A glutamate on one helix of Sulfitobacter enterobactin synthase component D reaches out to hydrogen bond with the first binding loop, CDR1, of a designed nanobody. Around it lies a site of acidic, polar and aromatic patches.

The target: MENHVPQFFEPQGTPVPAVLVLDDLGEATPRAKTGAAKRAHIIRTAQRRLGVPEIPITSGSAGDPVWPKTHRGSLSHSGSKTVCLLAKGNEWDWGVDIEGYADTEAVQSISSEAMGTSERSILAQADDKGHFCALVFSGKESFFKAAFPRVGRVFGFEALRLLAAPSSGQMSFVTAIPLAPSLPRGTKVTVRYIQMQDAIITWTALQAVSRSSLAR

The starting nanobody: QVQLVESGGGLVQPGGSLRLSCAASGFSYSTAPMTWVRQAPGKGPEWIADIRLSRADNRDDSTKGRFTISRDNAKNTLYLQMTSLKPEDTALYYCTAAKHGTFDGDPDFVYRGPGTQVTVSS

Predicted complex (target, then binder):
């Protein structure tokens, strides 16, 4: 399919030059394209836009991308939409996530599985519960991806707690458990977001830790 | 201890219908991303549809309008409703799940079941 055009966003508040690429191949996308081909295409598009080496990006044993020293990023997909966040250098670990808005069943599922009591209290006051749940769920997924390199294990949604209703394109969270030496309980985490007609994109960055700290 | 067990396959005539089931256990079911994938003999895997946050997304071009993904959280079961079946739909159909959000959505790195065979033939 030759008529699709990726969208580019400049993510706000990034500590280094970064790009966010959204590719929505839709129903016009050729049936021959695989998930691997779509992944390779969006990564190369982001590499060109950012001005970094266009090299293939492999996956580690957990499915996590293995980034070179020149750049790091994160990937996510939902349906026909794929998003890639790419940033220069290796001083930051990134997470990106894309989600559709939550219907009534998803609101109940997210409330019961991904929220604690204080977060449910904020949800109860939200004007649009489907948007609120999608934002919080996606924000916790973005944090998981950014934190995974230093944490090295799967951890649950209870690890992060939303402090206040999302506003002005960002959410404020705090870690509710110790996750790593550089992520003790009470660490503040900002997740930023874009809302689109039928989806949201969230992202976050954590300053990478030295390898001697991780080897402890 | 993630387990995914597919069922509902079999032999069906062209134009027929089948409903595939995937019984899931051992993870947080209702928020997990889940997919249906098929693999025909001599071909690579083909992603059909996924469901996230109990919302269906049936974006595969070759099965659009004919196959519908859904999830019943009370029964911990994922479904694929197939209609207007064609001989080229003959394949092993299996479901996949991620325990937590996938890093890039690549089905090769998620849990998967053994699959159920669908054969569309006269």
């Amino acid at each position: 399919m030759e008529n699709h055009v990726p969208q580019f966003f400049e993510p706000q508040g990034t500590p280094v030059p970064a790009v966010l690429v959204l590719d929505d191949l839709g129903e016009a996308t050729p049936r021959a394209k695989t998930g691997a081909a779509k992944r390779a295409h969006i990564i190369r598009t982001a590499q060109r836009r950012l001005g970094v080496p266009e090299i293939p990006i492999t996956s580690g044993s957990a499915g996590d991308p293995v980034w070179p020293k020149t750049h790091r990023g994160s990937l996510s997909h939902s349906g026909s939409k794929t998003v890639c966040l790419l940033a220069k250098g290796n001083e930051w670990d990134w997470g990106v996530d894309i989600e559709g808005y939550a219907d009534t069943e998803a609101v109940q599922s997210i409330s019961s599985e991904a929220m604690g009591t204080s977060e449910r209290s904020i949800l109860a006051q939200a004007d649009d519960k489907g948007h609120f749940c999608a934002l919080v769920f996606s924000g916790k997924e973005s944090f998981f991806k950014a934190a995974f390199p230093r944490v090295g294990r799967v951890f649950g949604f209870e690890a992060l707690r939303l402090l206040a209703a999302p506003s002005s394109g960002q959410m404020s969270f705090v870690t509710a458990i110790p996750l790593a030496p550089s992520l003790p309980r009470g660490t503040k985490v900002t997740v930023r977001y874009i809302q689109m007609q039928d989806a949201i994109i969230t992202w976050t960055a954590l300053q990478a830790v030295s390898r001697s700290s991780l080897a402890r | 201890q993630v387990q995914l067990v597919e069922s509902g396959g079999g032999l069906v005539q062209p134009g027929g219908s089948l409903r595939l089931s995937c019984a899931a256990s051992g993870f947080s079911y209702s928020t997990a991303p889940m997919t249906w994938v098929r693999q025909a003999p001599g071909k690579g895997p083909e992603w059909i549809a996924d469901i996230r946050l109990s919302r269906a997304d049936n974006r595969d071009d070759s099965t659009k309008g004919r196959f519908t993904i859904s999830r019943d959280n009370a029964k911990n079961t994922l479904y694929l409703q197939m209609t207007s079946l064609k001989p080229e739909d003959t394949a092993l159909y299996y479901c996949t799940a991620a325990k937590h959000g996938t890093f890039d959505g690549d089905p090769d790195f998620v849990y998967r079941g053994p699959g159920t065979q669908v054969t569309v033939s006269s």

All structures and changes in binding here come from computation, not measurement. Each step makes substitutions in the incumbent, the best nanobody so far. Numbering runs sequentially along each chain, without an antibody scheme.

## Step 1: Arg59

Binder Arg59 only grazes target Glu27 and Gly79. True or false: Arg59 to Ser boosts predicted affinity?

False; it stays about level, and the start remains the incumbent. Serine finds no steady partner, and binder Asp104 loses its salt bridge to target Arg39, apparently at little cost.

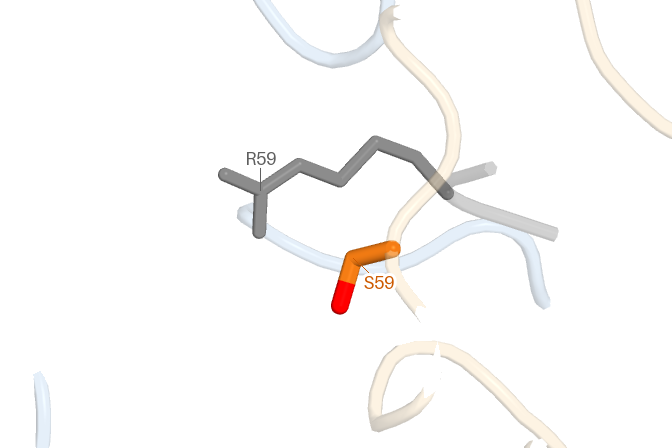
Arg59 to Ser, old side chain gray and new orange, with no target residue (otherwise blue) near enough to draw. The close-ups each come from a single predicted structure, whose polar contacts are dashed; only those that persist from model to model count as bonds in the text.

## Step 2: Thr31

Binder Thr31 hydrogen bonds to that helical glutamate, target Glu113, and rests against target Phe137. Would Thr31 to Ser be expected to bind less well?

Yes, less well. The variant cannot be placed reliably. Serine keeps the hydroxyl, so threonine's methyl group probably supplies useful packing.

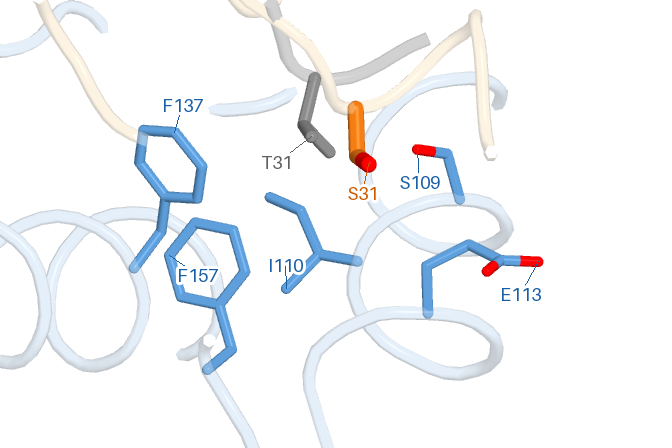
Thr31 to Ser, with target Ile110, Glu113 and Phe137.

## Step 3: Ser30 and Leu53

Binder Ser30 hydrogen bonds to target Glu113, while Leu53 in CDR2 lies against target Glu99, Ile110 and Phe137. How does predicted affinity respond to Ser30 to Gly plus Leu53 to His?

It falls, and no dependable pose emerges. Polar histidine may suit that greasy patch poorly, though this step cannot separate the substitutions.

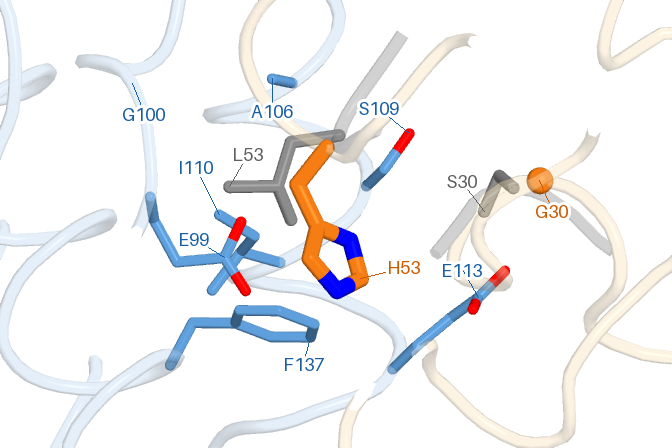
Ser30 to Gly and Leu53 to His on the earlier pose, near target Ile110, Glu113 and Phe137.

## Step 4: Arg52 and Phe109

Binder Arg52 forms a salt bridge with target Glu99; Phe109 in CDR3 brushes target Ser61 and Gly63. Do Arg52 to Leu and Phe109 to Ser make a stronger predicted binder?

No, a weaker one, with an uncertain pose. Losing the charge pair is plausibly to blame, but either substitution could contribute.

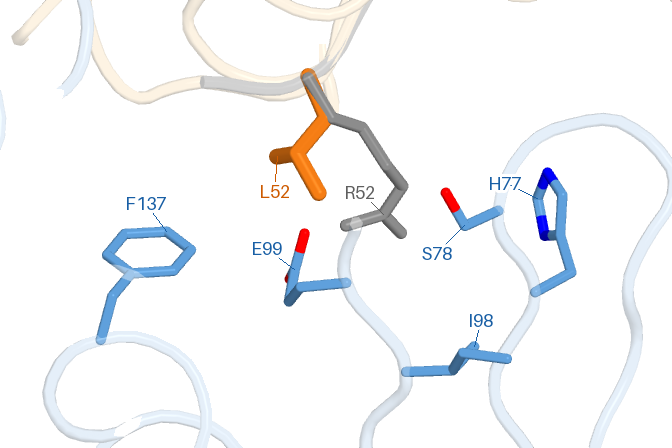
Arg52 to Leu on the earlier pose, near target His77 and Glu99.

## Step 5: Arg55

Binder Arg55 just reaches target Gly100. True or false: Arg55 to Met raises modelled affinity?

False; it barely moves. Methionine settles against target Ser78 and Gly100, which probably offer little hydrophobic surface to bury.

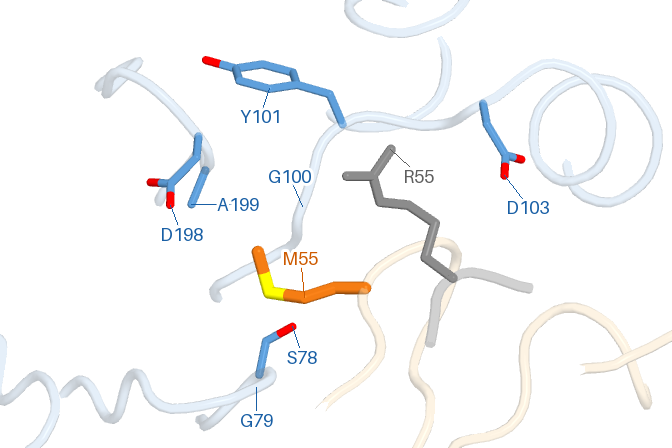
Arg55 to Met, with target Ser78 and Gly100.

## Step 6: Phe103 and Gly105

In CDR3, Phe103 touches a target patch including Asp64, Phe144 and Phe148, and Gly105 skims target His77. Would Phe103 to Trp with Gly105 to Leu weaken predicted binding?

No, it is about the same, so the incumbent stays. Tryptophan meets target Arg39, Asp64, Pro65 and Leu75, and leucine meets target Arg39 and His77. Binder Asp104 loses its salt bridge, so gains and losses may cancel.

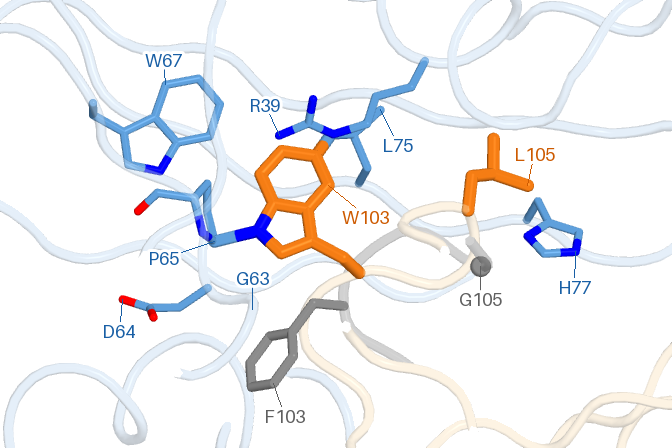
Phe103 to Trp and Gly105 to Leu, with target Arg39, Leu75 and His77.

## Step 7: Arg55, Asp57 and Gly101

Binder Asp57 rests on target Gly79, while binder Arg55 and Gly101 graze target Gly100 and Glu141 respectively. What do Arg55 to Thr, Asp57 to His and Gly101 to Glu do to predicted affinity?

It rises sharply, and all three carry forward. In a shifted pose, Glu101 hydrogen bonds to target Ser76 and His77 and pairs with target Lys145, despite the like charge of target Asp97 nearby. His57 bonds to target Gly79's backbone; Thr55 hardly touches anything. Filling a polar site with glutamate is an attractive explanation, but is not isolated here.

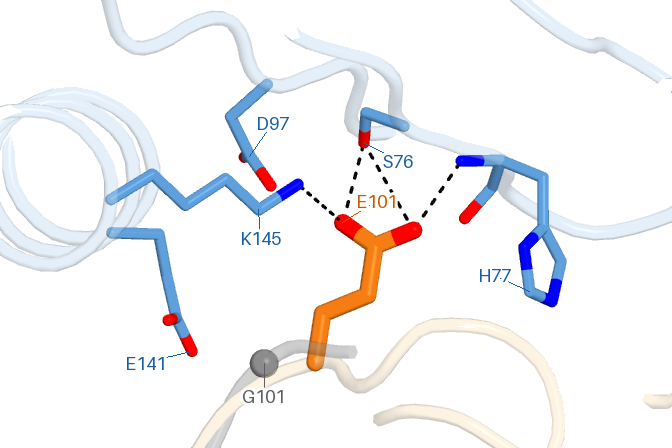
Gly101 to Glu, with target Ser76, His77, Asp97 and Lys145.

## Step 8: His100

Binder His100 hydrogen bonds to the target's Glu141 and Phe155 backbone, nestling against target Phe144 and Phe157. Is the His100 to Phe variant a stronger predicted binder?

No, far weaker. Phenylalanine keeps the packing but cannot make the hydrogen bonds, and the pose shifts, loosening CDR1. A ring alone seems insufficient.

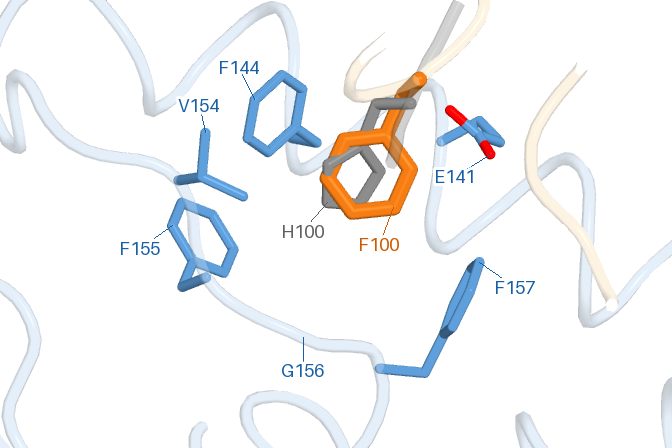
His100 to Phe, with target Glu141, Phe144 and Phe157.

## Step 9: Ser30

Binder Ser30 now hydrogen bonds to target Ser109 and Glu113. True or false: Ser30 to Gly alone lifts computed affinity?

True, and it joins the incumbent. Glycine keeps the backbone bond to Glu113, and framework Asn73 reaches target Glu105, perhaps through a closer fit. In hindsight, Leu53 to His looks the likelier culprit in step 3.

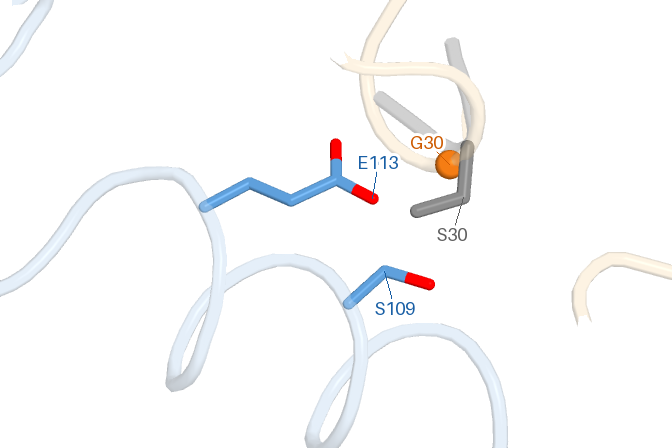
Ser30 to Gly, with target Ser109 and Glu113.

## Step 10: Leu53, His57 and Phe103

Binder Leu53 touches target Ala106, Ile110 and Phe137, His57 bonds to target Gly79, and Phe103 contacts target Arg39, Pro65 and Leu75. Would Leu53 to Gly, His57 to Tyr and Phe103 to Glu reduce predicted binding?

Yes, greatly, leaving no trustworthy pose. Removing two hydrophobic side chains probably hurts, though the blame cannot be divided.

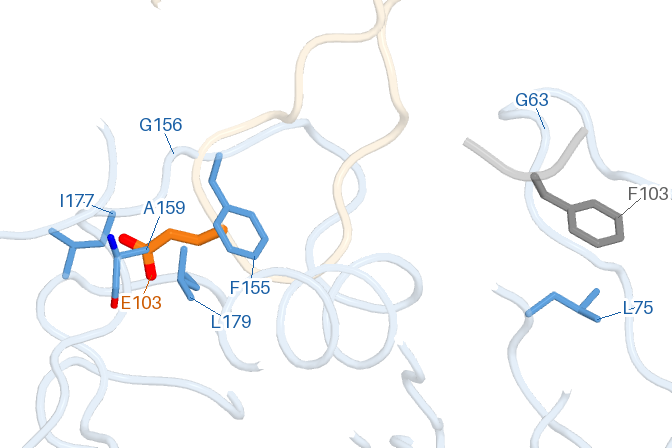
Phe103 to Glu on the earlier pose, near target Gly63, Leu75 and Phe155.

## Step 11: Thr31

Binder Thr31 sits among target Ser109, Ile110 and Phe137, still bonded to target Glu113. How does Thr31 to Arg change predicted affinity?

It falls steeply, and the pose is unresolved. Arginine complements glutamate in charge but is probably too large for this niche.

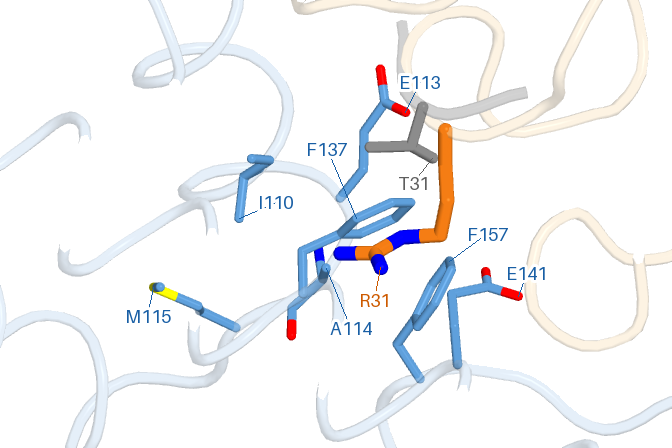
Thr31 to Arg on the earlier pose, near target Ile110, Glu113 and Phe137.

## Step 12: Ser54 and Thr55

Binder Ser54 hydrogen bonds to target Asp103, and Thr55 skims target Ser78 and Gly79. Do Ser54 to Tyr and Thr55 to Ser strengthen modelled binding?

No, it is far weaker. Tyrosine lies along target residues 99 to 102 and Ala106 without the Asp103 bond, and binder His57 loses its hydrogen bond too. Ser55 sits much as threonine does, so tyrosine's bulk is the likelier, unproven, cause.

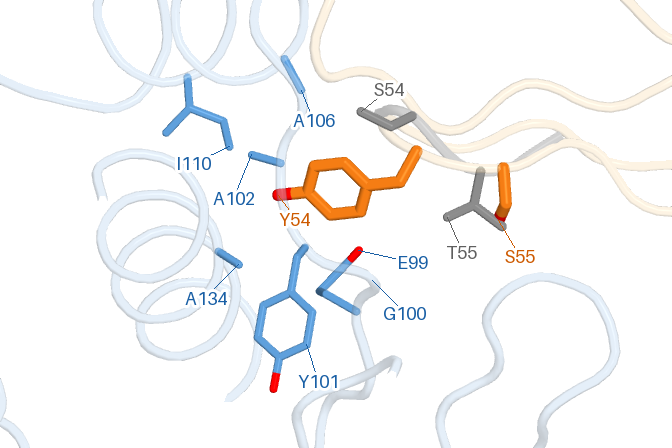
Ser54 to Tyr and Thr55 to Ser, with target Glu99, Tyr101 and Ala106.

## Step 13: His100

Binder His100 still links the target's Glu141 and Phe155 backbone. True or false: His100 to Leu improves predicted affinity?

False; it goes down. Leucine touches target Phe144 and Phe148 but, like phenylalanine, lacks the polar atoms this position appears to need.

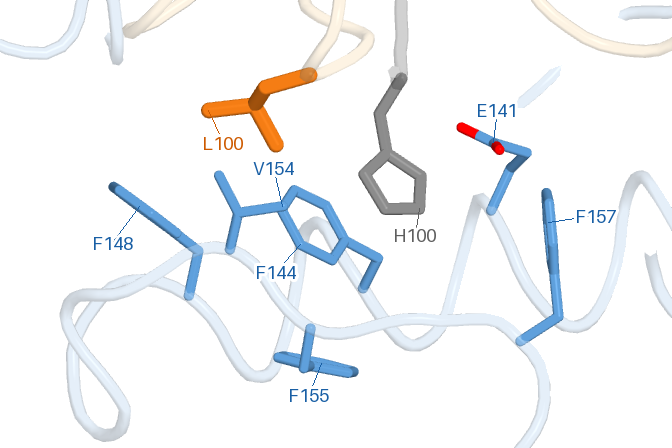
His100 to Leu, with target Glu141, Phe144 and Phe148.

## Step 14: Asn58, Arg59 and Glu101

Binder Asn58 has no steady partner, Arg59 grazes target His77, and Glu101 engages target Ser76, His77 and Lys145. Would Asn58 to Ile, Arg59 to Leu and Glu101 to Asp lower predicted affinity?

No, it is comparable, and the incumbent stands. Ile58 and Leu59 make little or no contact. Aspartate retains target Ser76 and Lys145, suggesting that charge matters more than length.

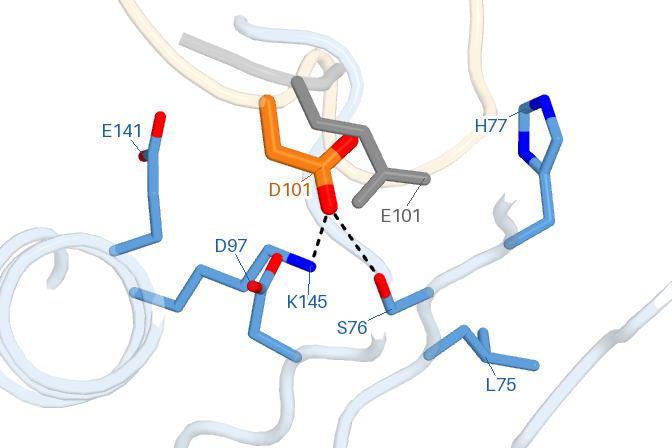
Glu101 to Asp, with target Ser76, Asp97 and Lys145.

## Step 15: Pro107 and Asp108

In CDR3, Pro107 makes no lasting contact and Asp108 brushes target Ala62 and Gly63. Where do Pro107 to Ser and Asp108 to Pro take predicted affinity?

Upward, and both are kept. Serine hydrogen bonds to target Ala62's backbone, while the new proline touches only lightly. Moving the proline may also reshape the loop.

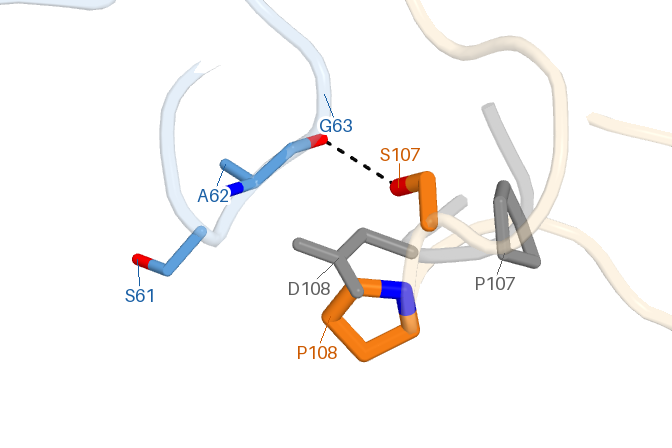
Pro107 to Ser and Asp108 to Pro, with target Ser61, Ala62 and Gly63.

## Step 16: His57

Binder His57 bonds to target Gly79's backbone. Does His57 to Asp, restoring the starting residue, give a stronger predicted binder?

Yes, and it becomes the incumbent. Aspartate trades that bond for a salt bridge with target Arg31, which binder Asp50 and Trp47 now also engage. This cluster likely explains the gain, and hints that histidine was a passenger in step 7.

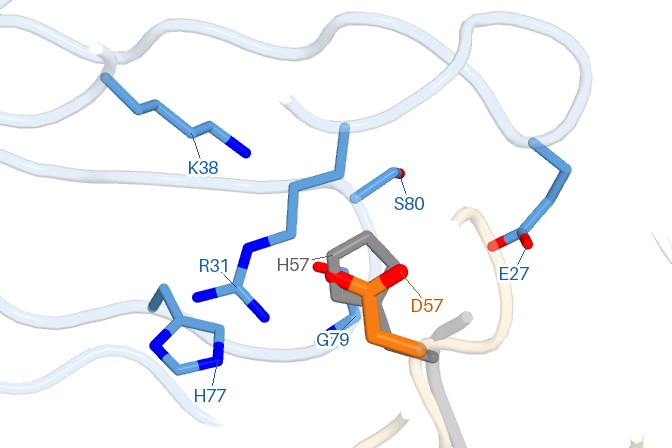
His57 to Asp, with target Arg31 and Gly79.

## Step 17: Ser28

Binder Ser28 leans on target Glu113. True or false: Ser28 to Lys increases computed affinity?

False; it holds roughly steady, so serine stays. Lysine bonds to target Glu113's backbone and pairs with target Glu158, but binder His100 loses its bond to target Phe155, possibly offsetting the benefit.

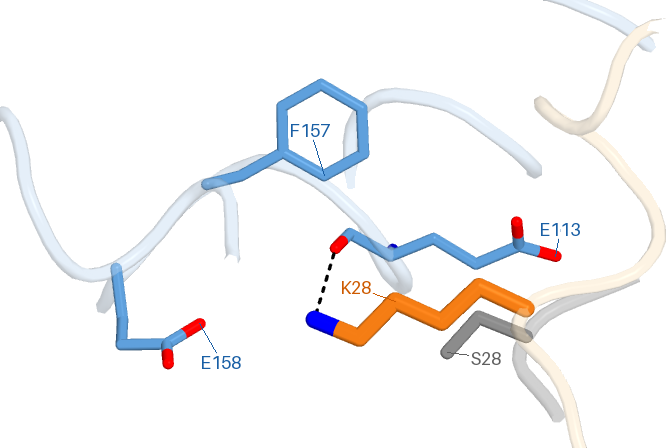
Ser28 to Lys, with target Glu113 and Glu158.

## Step 18: Glu101

Binder Glu101 holds target Ser76, His77 and Lys145. Would Glu101 to Phe be expected to bind less well?

Yes, far less well. The ring lies instead against a target patch including Phe144, Phe155 and Phe157, and binder Trp47 and Asp50 release target Arg31. Packing apparently cannot replace the polar network.

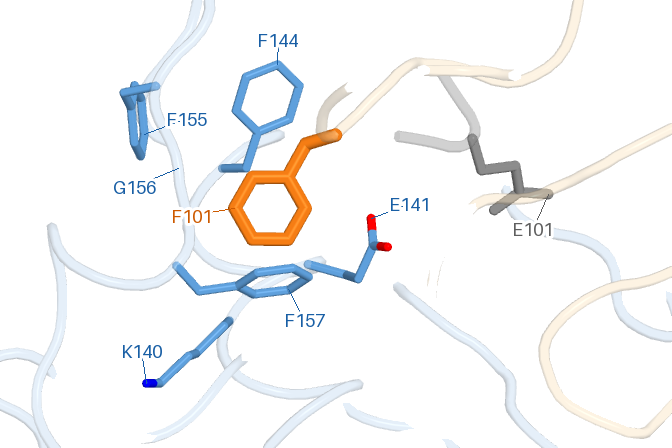
Glu101 to Phe, with target Phe144, Phe155 and Phe157.

## What this target wants

The best design comes from step 16 and is predicted to bind far better than the start, with a confidently modelled interface. It carries Ser30 to Gly, Arg55 to Thr, Gly101 to Glu, Pro107 to Ser and Asp108 to Pro.

Its sequence: QVQLVESGGGLVQPGGSLRLSCAASGFSYGTAPMTWVRQAPGKGPEWIADIRLSTADNRDDSTKGRFTISRDNAKNTLYLQMTSLKPEDTALYYCTAAKHETFDGDSPFVYRGPGTQVTVSS

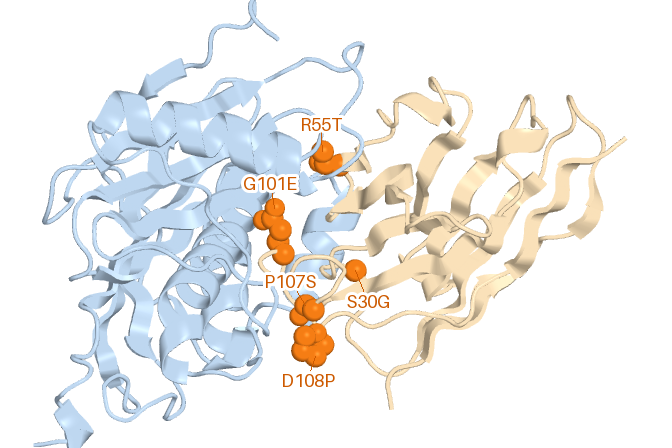
The final complex, target pale blue and binder pale orange, with side chains that differ from the start as orange spheres.

The predictions favor a polar core in CDR3: histidine at 100 for target Glu141, and an acid at 101 for target Ser76 and Lys145. Around it, binder Phe103 and Phe109 cover target Phe148 and Val154, and serine and proline at 107 and 108 suit the target loop at Ala62.

In CDR1 they favor glycine at 30 and threonine at 31, close against target Glu113. In CDR2 they favor aspartate at 57 for target Arg31. Less certainly, since these changed only in combination, they favor arginine at 52 for target Asp97 and Glu99, leucine at 53 for target Ile110 and Phe137, and serine at 54 for target Asp103.

Binder positions 28, 55 and 59 look tolerant. The predictions argue against hydrophobic replacements at 100 or 101, against trimming or greatly enlarging Thr31, and probably against bulk at 54.